The starting design is a nanobody that sets all three of its CDR loops against the strands and adjoining loops of its target, an S1 motif domain from the Arabidopsis thaliana rRNA biogenesis protein RRP5.

Target sequence: GLVTHGWITKIEKHGCFVRFYNGVQGFVPRFELGLEPGSDPDSVFHVGEVVKCRVTSAVHGTQRITLSFM

Starting nanobody: QVQLVESGGGLVQAGGSLRLSCAASGLVSIIATVAWFRRAPGKEREFVAAILWDFGYTYYADSVKGRFTISRDHAKNTVSLQMNSLRPEDTAVYYCAASVEYLPDDELKPENFDYWGQGTRVTVSA

A model of the two together, with the target as the first chain:
Amino acid sequence: GLVTHGWITKIEKHGCFVRFYNGVQGFVPRFELGLEPGSDPDSVFHVGEVVKCRVTSAVHGTQRITLSFM
Amino acid sequence: QVQLVESGGGLVQAGGSLRLSCAASGLVSIIATVAWFRRAPGKEREFVAAILWDFGYTYYADSVKGRFTISRDHAKNTVSLQMNSLRPEDTAVYYCAASVEYLPDDELKPENFDYWGQGTRVTVSA
């Protein structure tokens, strides 16, 4: 659960990377982007775009963060 | 702390194959990206291949695409590099490295990796 905001720093075929105010970077896998089937992530999202993210996995005290746009 | 130990290096003729292994131990739950780098004599370390630990997505340097395959084994906490069709220019010390963050393709640089192995030497003879 945690919901927070960050901005997209990189868009790749398999997902998006999002950075937060504290400098930490998380990863949104493709299946958590909310895309229609067959859509390219870079046709929907833009680098620099502020996005609302839900934290789906984070090991306490680590920077290994998985996110969802859904 | 995370410790990384490489193995599988050696001497091989051009056109041959080797499989490198990287065993991770310690606080392995913090590992997000694992990569292989190499350093040839007189050169700086260069990126070879990487894998996102939980998802299995892979990245390769252009010079090794189609010849090298990176893979991981969650049960053994290991990452492997299968190297086929080896060339003399692949001669280098190969290093396993781990980052505590998921890294995009443009951040796969030595300075973004937190833990490093000691390296394993690969020599490809003509």
């Amino acid at each position: 659960g945690l919901v927070t905001h960050g901005w997209i720093t990189k868009i790749e075929k398999h997902g998006c990377f999002v950075r937060f105010y504290n400098g930490v970077q998380g990863f949104v896998p493709r299946f958590e982007l909310g895309l229609e089937p067959g859509s390219d992530p870079d046709s929907v999202f833009h680098v620099g775009e502020v996005v609302k993210c839900r934290v789906t996995s984070a090991v306490h005290g680590t920077q290994r963060i998985t996110l969802s746009f859904m | 702390q995370v410790q990384l130990v490489e193995s599988g290096g050696g001497l091989v003729q051009a056109g041959g194959s080797l499989r490198l292994s990287c065993a991770a131990s310690g606080l392995v739950s913090i590992i997000a990206t694992v990569a292989w780098f190499r350093r040839a004599p007189g050169k700086e370390r260069e990126f070879v291949a990487a894998i996102l630990w939980d998802f299995g997505y892979t990245y390769y340097a252009d010079s090794v695409k189609g010849r090298f395959t990176i893979s991981r084994d969650h049960a053994k906490n290991t990452v492997s590099l299968q190297m086929n069709s080896l060339r003399p220019e692949d001669t280098a010390v190969y290093y396993c490295a781990a980052s505590v963050e998921y890294l995009p393709d443009d951040e796969l640089k030595p300075e973004n990796f937190d833990y490093w192995g000691q390296g394993t030497r690969v020599t490809v003879s003509a």

Numbering runs sequentially along each chain, without an antibody scheme. CDR1 hydrogen-bonds through its backbone to target R64, CDR2 lays aromatic side chains over target H14, F27 and P29, and CDR3 stretches from target Q63 across F17 to K10. All structures and outcomes here come from computation, and nothing is measured in a lab.

## Y57→F

What happens when binder Y57→F removes a hydroxyl from CDR2? The mutation is predicted to be neutral, and the starting design remains the incumbent, the best so far. Either ring rests on target H14 and F27, which suggests the hydroxyl adds little.

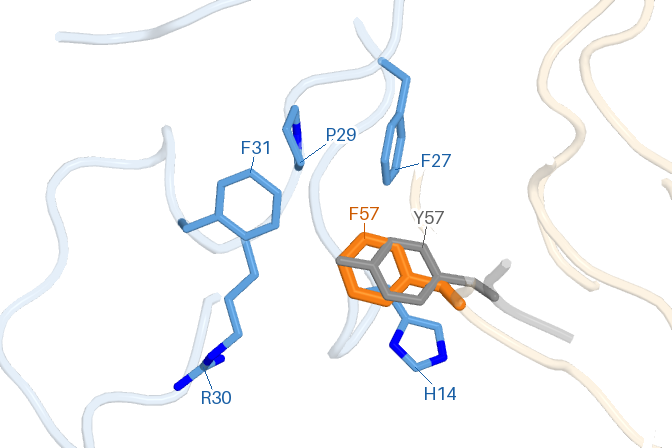
Y57→F, with the old side chain gray, the new one orange, and target H14, F27, P29, R30 and F31 blue. Dashes in these pictures mark polar contacts in a single prediction; the description keeps to bonds found in a majority of the models.

## L52→I, Y57→F and E101→R

How does Y57→F fare alongside L52→I in CDR2 and E101→R in CDR3? Predicted binding is stronger, and this candidate becomes the incumbent. Binder I52 keeps the contact with target F27, F57 adds target P29, and R101 still lies against target Q63 despite the reversed charge. Elsewhere, binder T58 and Y102 gain hydrogen bonds to target H14 and T66 respectively, while binder E107 loses its links to target R19 and Q25. No single mutation can take the credit.

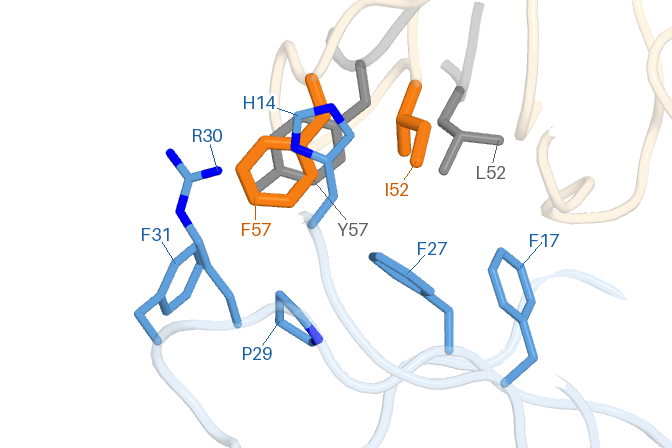
Y57→F and L52→I beside target H14, F17, F27, P29 and F31.

## T33→N

Does T33→N, a polar swap in the binder's CDR1, matter? The candidate ranks higher, so N33 is carried forward. Neither side chain makes a lasting contact with the target, leaving the gain unexplained.

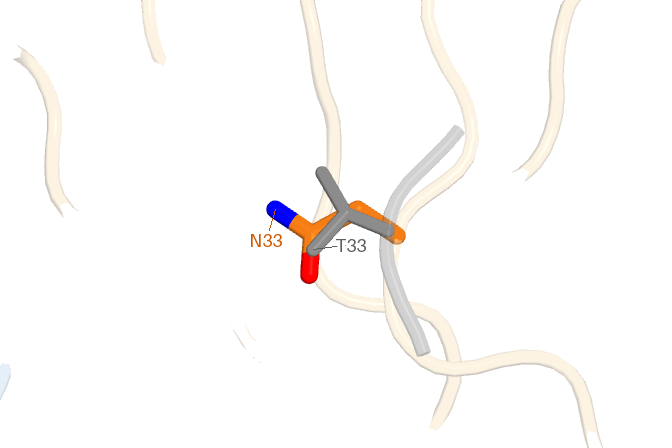
T33→N, with no target residue near enough to draw.

## D105→E

What if D105→E lengthens an acidic side chain in CDR3? The candidate ranks about level with the incumbent and is not kept. Binder D105 forms a salt bridge with target K10 and a backbone hydrogen bond to target E12. Glutamate keeps that hydrogen bond and the closeness to E12's like charge but loses the bridge, which therefore seems dispensable here.

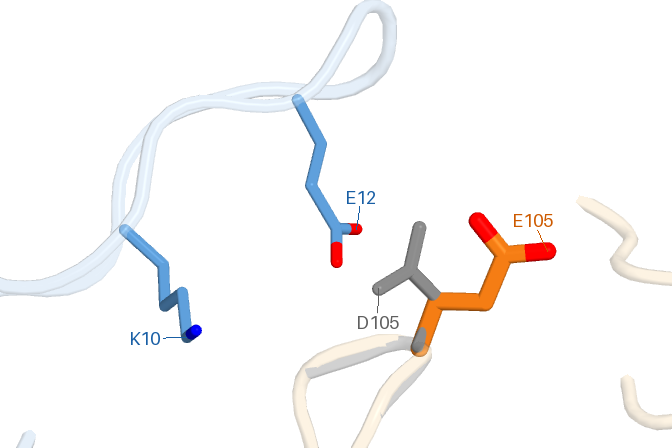
D105→E beside target K10 and E12.

## Y102→W

How does a larger ring, Y102→W, suit CDR3? It scores below the incumbent. Binder Y102 nestles among target F17, F27, R64 and I65 and hydrogen-bonds to T66. Tryptophan bonds to the I65 backbone instead, and binder V100 loses its backbone bond to target R64. The extra bulk may shift the loop.

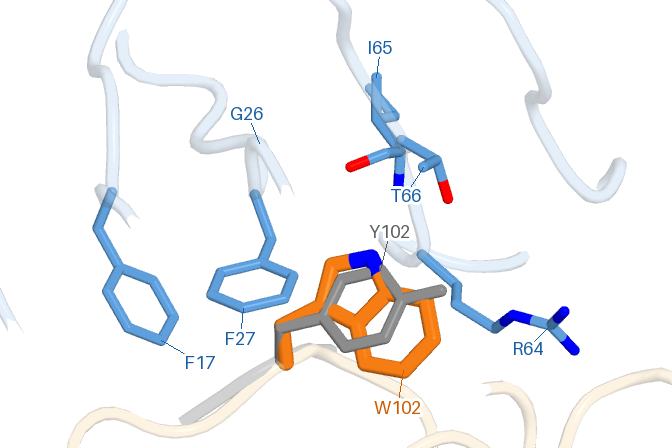
Y102→W among target F17, F27, R64, I65 and T66.

## V100→R

What does a positive charge from V100→R do in CDR3? Predicted binding is essentially unchanged, and valine stays. Both residues bond backbone to backbone with target R64, an interaction that probably asks little of the side chain.

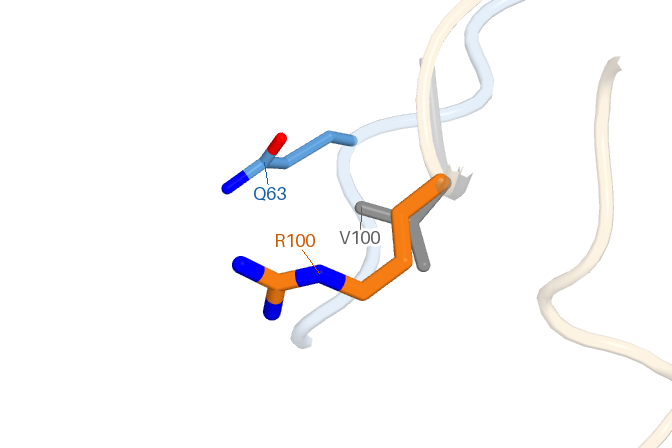
V100→R near target Q63.

## R101→S, Y102→I and P104→N

What comes of reworking CDR3 with R101→S, Y102→I and P104→N? The candidate ranks far lower. Binder S101 gains a hydrogen bond to target Q63, but I102 gives up target I65 and T66, and N104 puts a polar group where proline meets target K10 and F17. Losing either the aromatic ring or proline's rigidity could be costly, and this candidate cannot separate the effects.

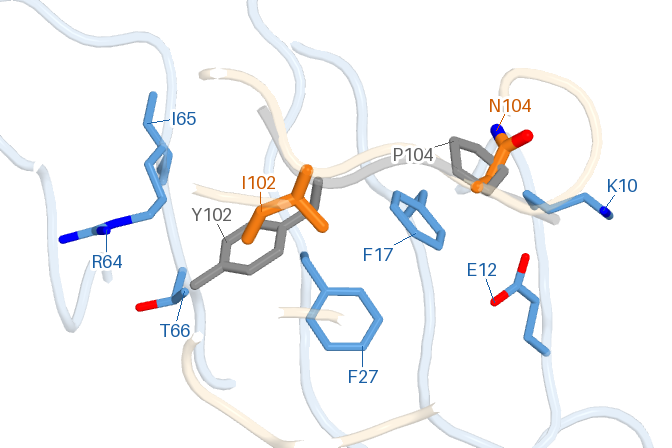
Y102→I and P104→N with target K10, F17, F27, R64, I65 and T66.

## D54→G

What happens when D54→G strips a side chain from CDR2? The mutation is predicted to be beneficial and joins the incumbent. The salt bridge from binder D54 to target R64 disappears, as does binder V100's backbone bond to R64, and glycine makes no stable contact. Meanwhile binder I30, V100 and Y102 gain packing against target H60, Q63 and T66 respectively. Glycine's flexibility may let the loops settle in a way that outweighs the lost bonds.

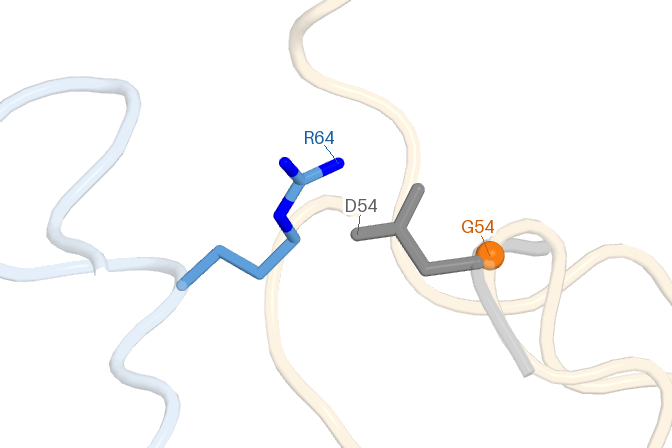
D54→G beside target R64.

## P104→L

Can leucine stand in for proline through P104→L in CDR3? Predicted binding is much weaker. Both residues lie against target K10 and F17, so those contacts alone do not explain the drop. Proline's compact ring may fit better or hold the loop in shape.

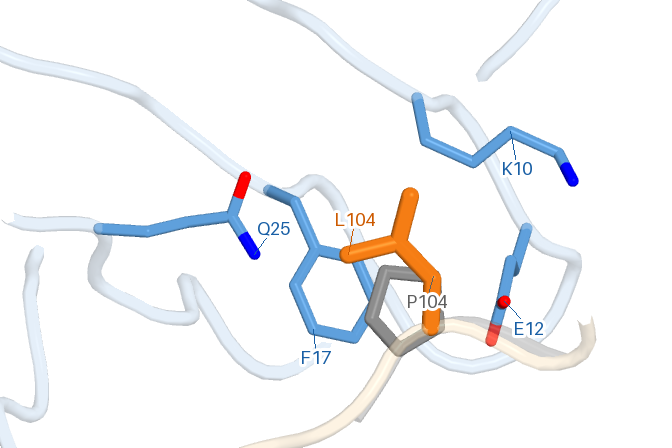
P104→L with target K10, E12, F17 and Q25.

## Y102→R

How does binder Y102→R, trading a ring for a long charged chain, perform? It scores far below the incumbent. Arginine still reaches target F27 and hydrogen-bonds to T66, but it loses packing against I65 and T66 and brings a positive charge close to target R64. Repulsion and a poorer fit are both plausible costs.

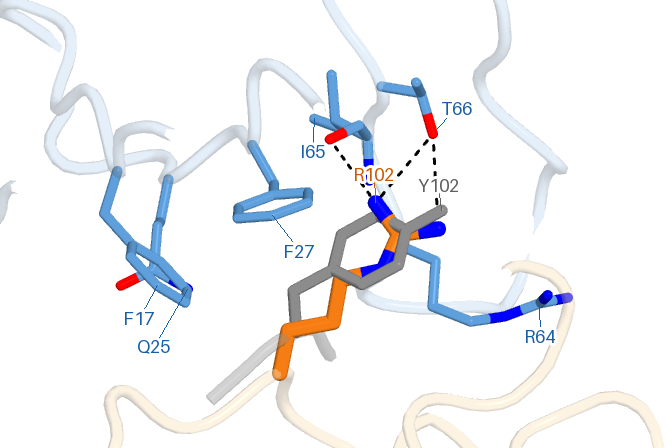
Y102→R among target F17, Q25, F27, R64, I65 and T66.

## A32→T, I52→M and D106→E

What if each CDR takes a mutation, with A32→T, I52→M and D106→E? The set is predicted to be strongly deleterious. Binder T32 still meets target R64, M52 still meets target F27, and E106 even gains a salt bridge to target K10. However, binder I30 moves from target V59 and H60 to T62. Crowding by threonine or methionine is possible, but the cause is not isolated.

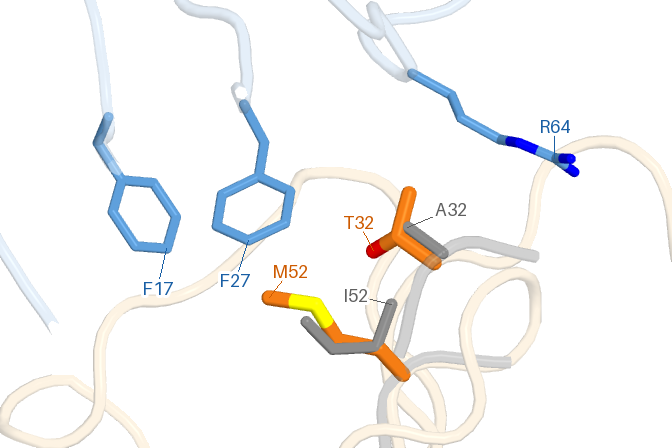
I52→M and A32→T with target F17, F27 and R64.

## Y102→V

What does a small branched side chain, Y102→V, do in CDR3? The candidate ranks far lower. Valine touches target F17 and F27 but loses tyrosine's contacts with R64, I65 and T66. It appears too short to span the site and has no hydroxyl to offer.

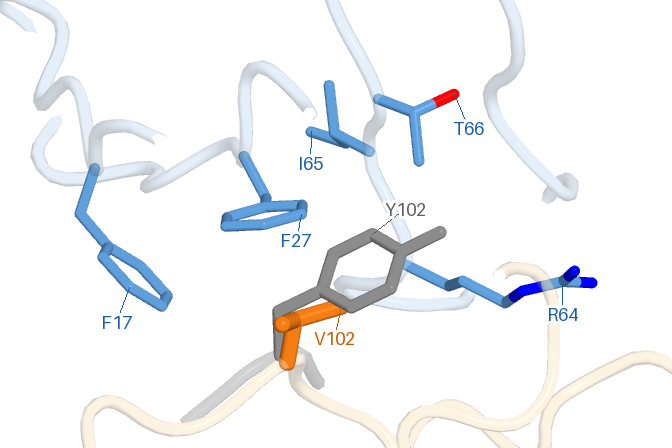
Y102→V among target F17, F27, R64, I65 and T66.

## P104→F

How does P104→F, putting a binder aromatic ring near target F17, fare? It scores far below the incumbent. Proline sits against target K10 and F17, whereas this candidate cannot be placed reliably on the target, so its contacts are unknown. Excess bulk or lost loop rigidity could be responsible.

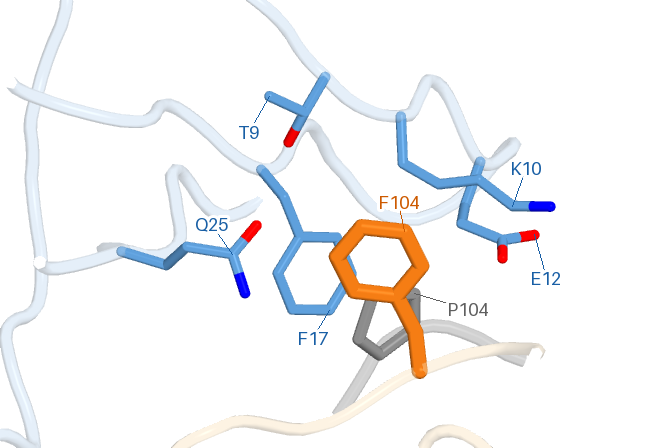
P104→F with target T9, K10, E12, F17 and Q25.

## A32→L, V100→D and R101→E

What follows when A32→L adds bulk to CDR1 while V100→D and R101→E add acids to CDR3? Predicted binding is much weaker. Binder L32 stays on target R64 and E101 rests on Q63, but D100 leaves target H60 and only grazes Q63. Binder I30 also loses target V59 and H60. Bulk, charge or both may disturb this edge of the interface.

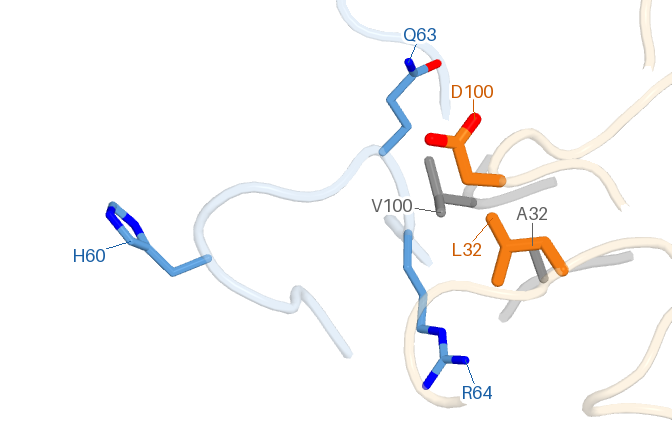
V100→D and A32→L near target H60, Q63 and R64.

## F55→R

What is the effect of F55→R, replacing a CDR2 ring with a charge? It is predicted to be highly deleterious. Binder F55 covers a largely nonpolar patch formed by target F27, P29, F31 and T66. Arginine probably suits that surface poorly, though its modelled placement is too uncertain to show how.

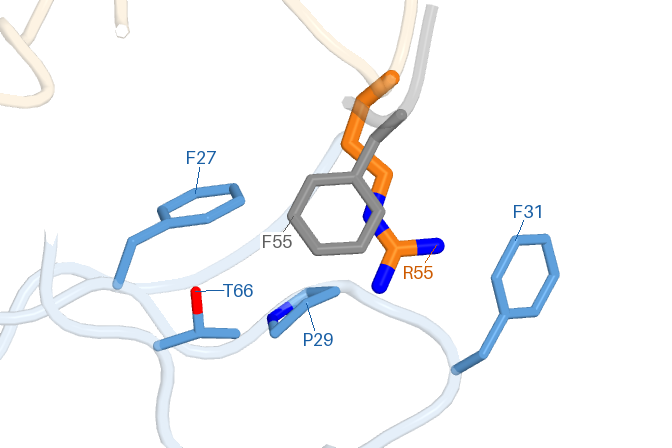
F55→R with target F27, P29, F31 and T66.

## G54→E, F57→Y and E107→D

How do G54→E and F57→Y in CDR2 combine with E107→D in CDR3? The candidate ranks lower. Binder positions 54 and 107 hold no steady contact before or after, while Y57 keeps target H14 and F27 but loses P29 and F31. That loss may matter, but tyrosine and phenylalanine rank alike there in the starting design, so giving up glycine is also a plausible cause.

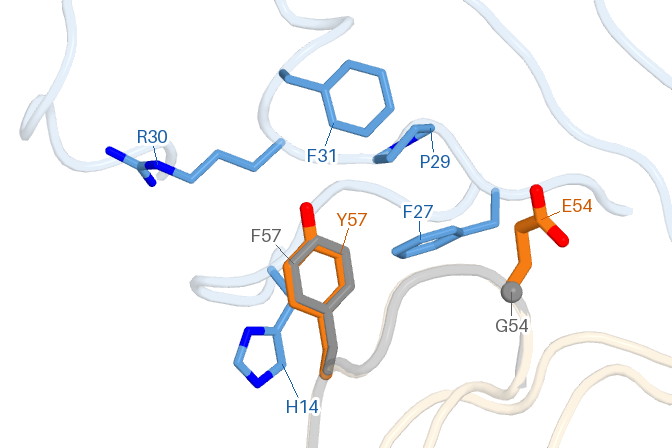
F57→Y and G54→E with target H14, F27, P29, R30 and F31.

## Y102→L

Can a sizeable nonaromatic side chain, Y102→L, serve in CDR3? Predicted binding is far weaker. Leucine retains target F27 and R64 but loses I65 and T66, including the hydrogen bond. Hydrophobicity alone seems insufficient here.

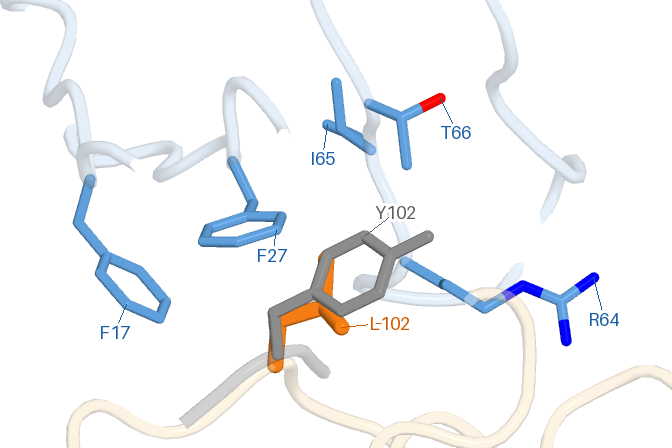
Y102→L among target F17, F27, R64, I65 and T66.

## F55→Y, V100→R and D105→E

What happens when F55→Y in CDR2 accompanies V100→R and D105→E in CDR3? The candidate scores below the incumbent. Binder Y55 loses target F27, R100 trades packing against target H60 and Q63 for a backbone bond to R64, and E105 loses the bridge to target K10. The CDR3 mutations are individually neutral in an earlier incumbent, which casts suspicion on Y55, but the changed background leaves this open.

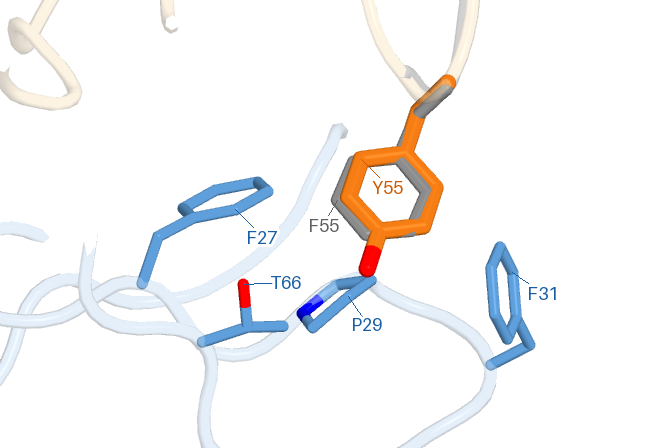
F55→Y with target F27, P29, F31 and T66.

## The resulting design

The best candidate overall is the one formed by adding D54→G. It carries T33→N, L52→I, D54→G, Y57→F and E101→R, ranks far higher than the start, and has a confidently predicted interface.

Final nanobody: QVQLVESGGGLVQAGGSLRLSCAASGLVSIIANVAWFRRAPGKEREFVAAIIWGFGFTYYADSVKGRFTISRDHAKNTVSLQMNSLRPEDTAVYYCAASVRYLPDDELKPENFDYWGQGTRVTVSA

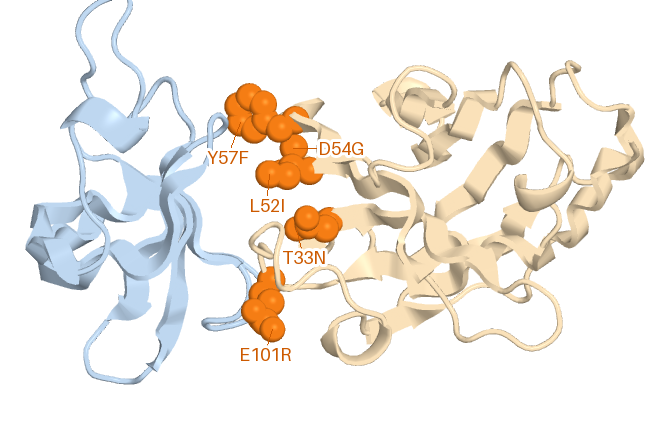
The whole final complex, with the target pale blue, the binder pale orange and side chains that differ from the start as orange spheres.

The predictions favor a binder that surrounds target F27 with well-fitted nonpolar and aromatic side chains. In CDR2 these are I52, F55 and F57, with the rings extending to target P29 and F31. In CDR3 the clearest preferences are tyrosine at 102, which spans target F27, R64 and I65 while hydrogen-bonding to T66, and proline at 104 against target K10 and F17. Around this core, the CDR1 backbone holds target R64, and binder Y59 and D105 hydrogen-bond to target E12. Binder N33 and G54 are favored without any steady contact.

The predictions argue against replacing binder Y102 or P104, against arginine at 55 and, more tentatively, against enlarging A32, which changes only in combinations. They also give little reason to sacrifice packing for salt bridges, whose gain or loss is a poor guide to rank on this surface.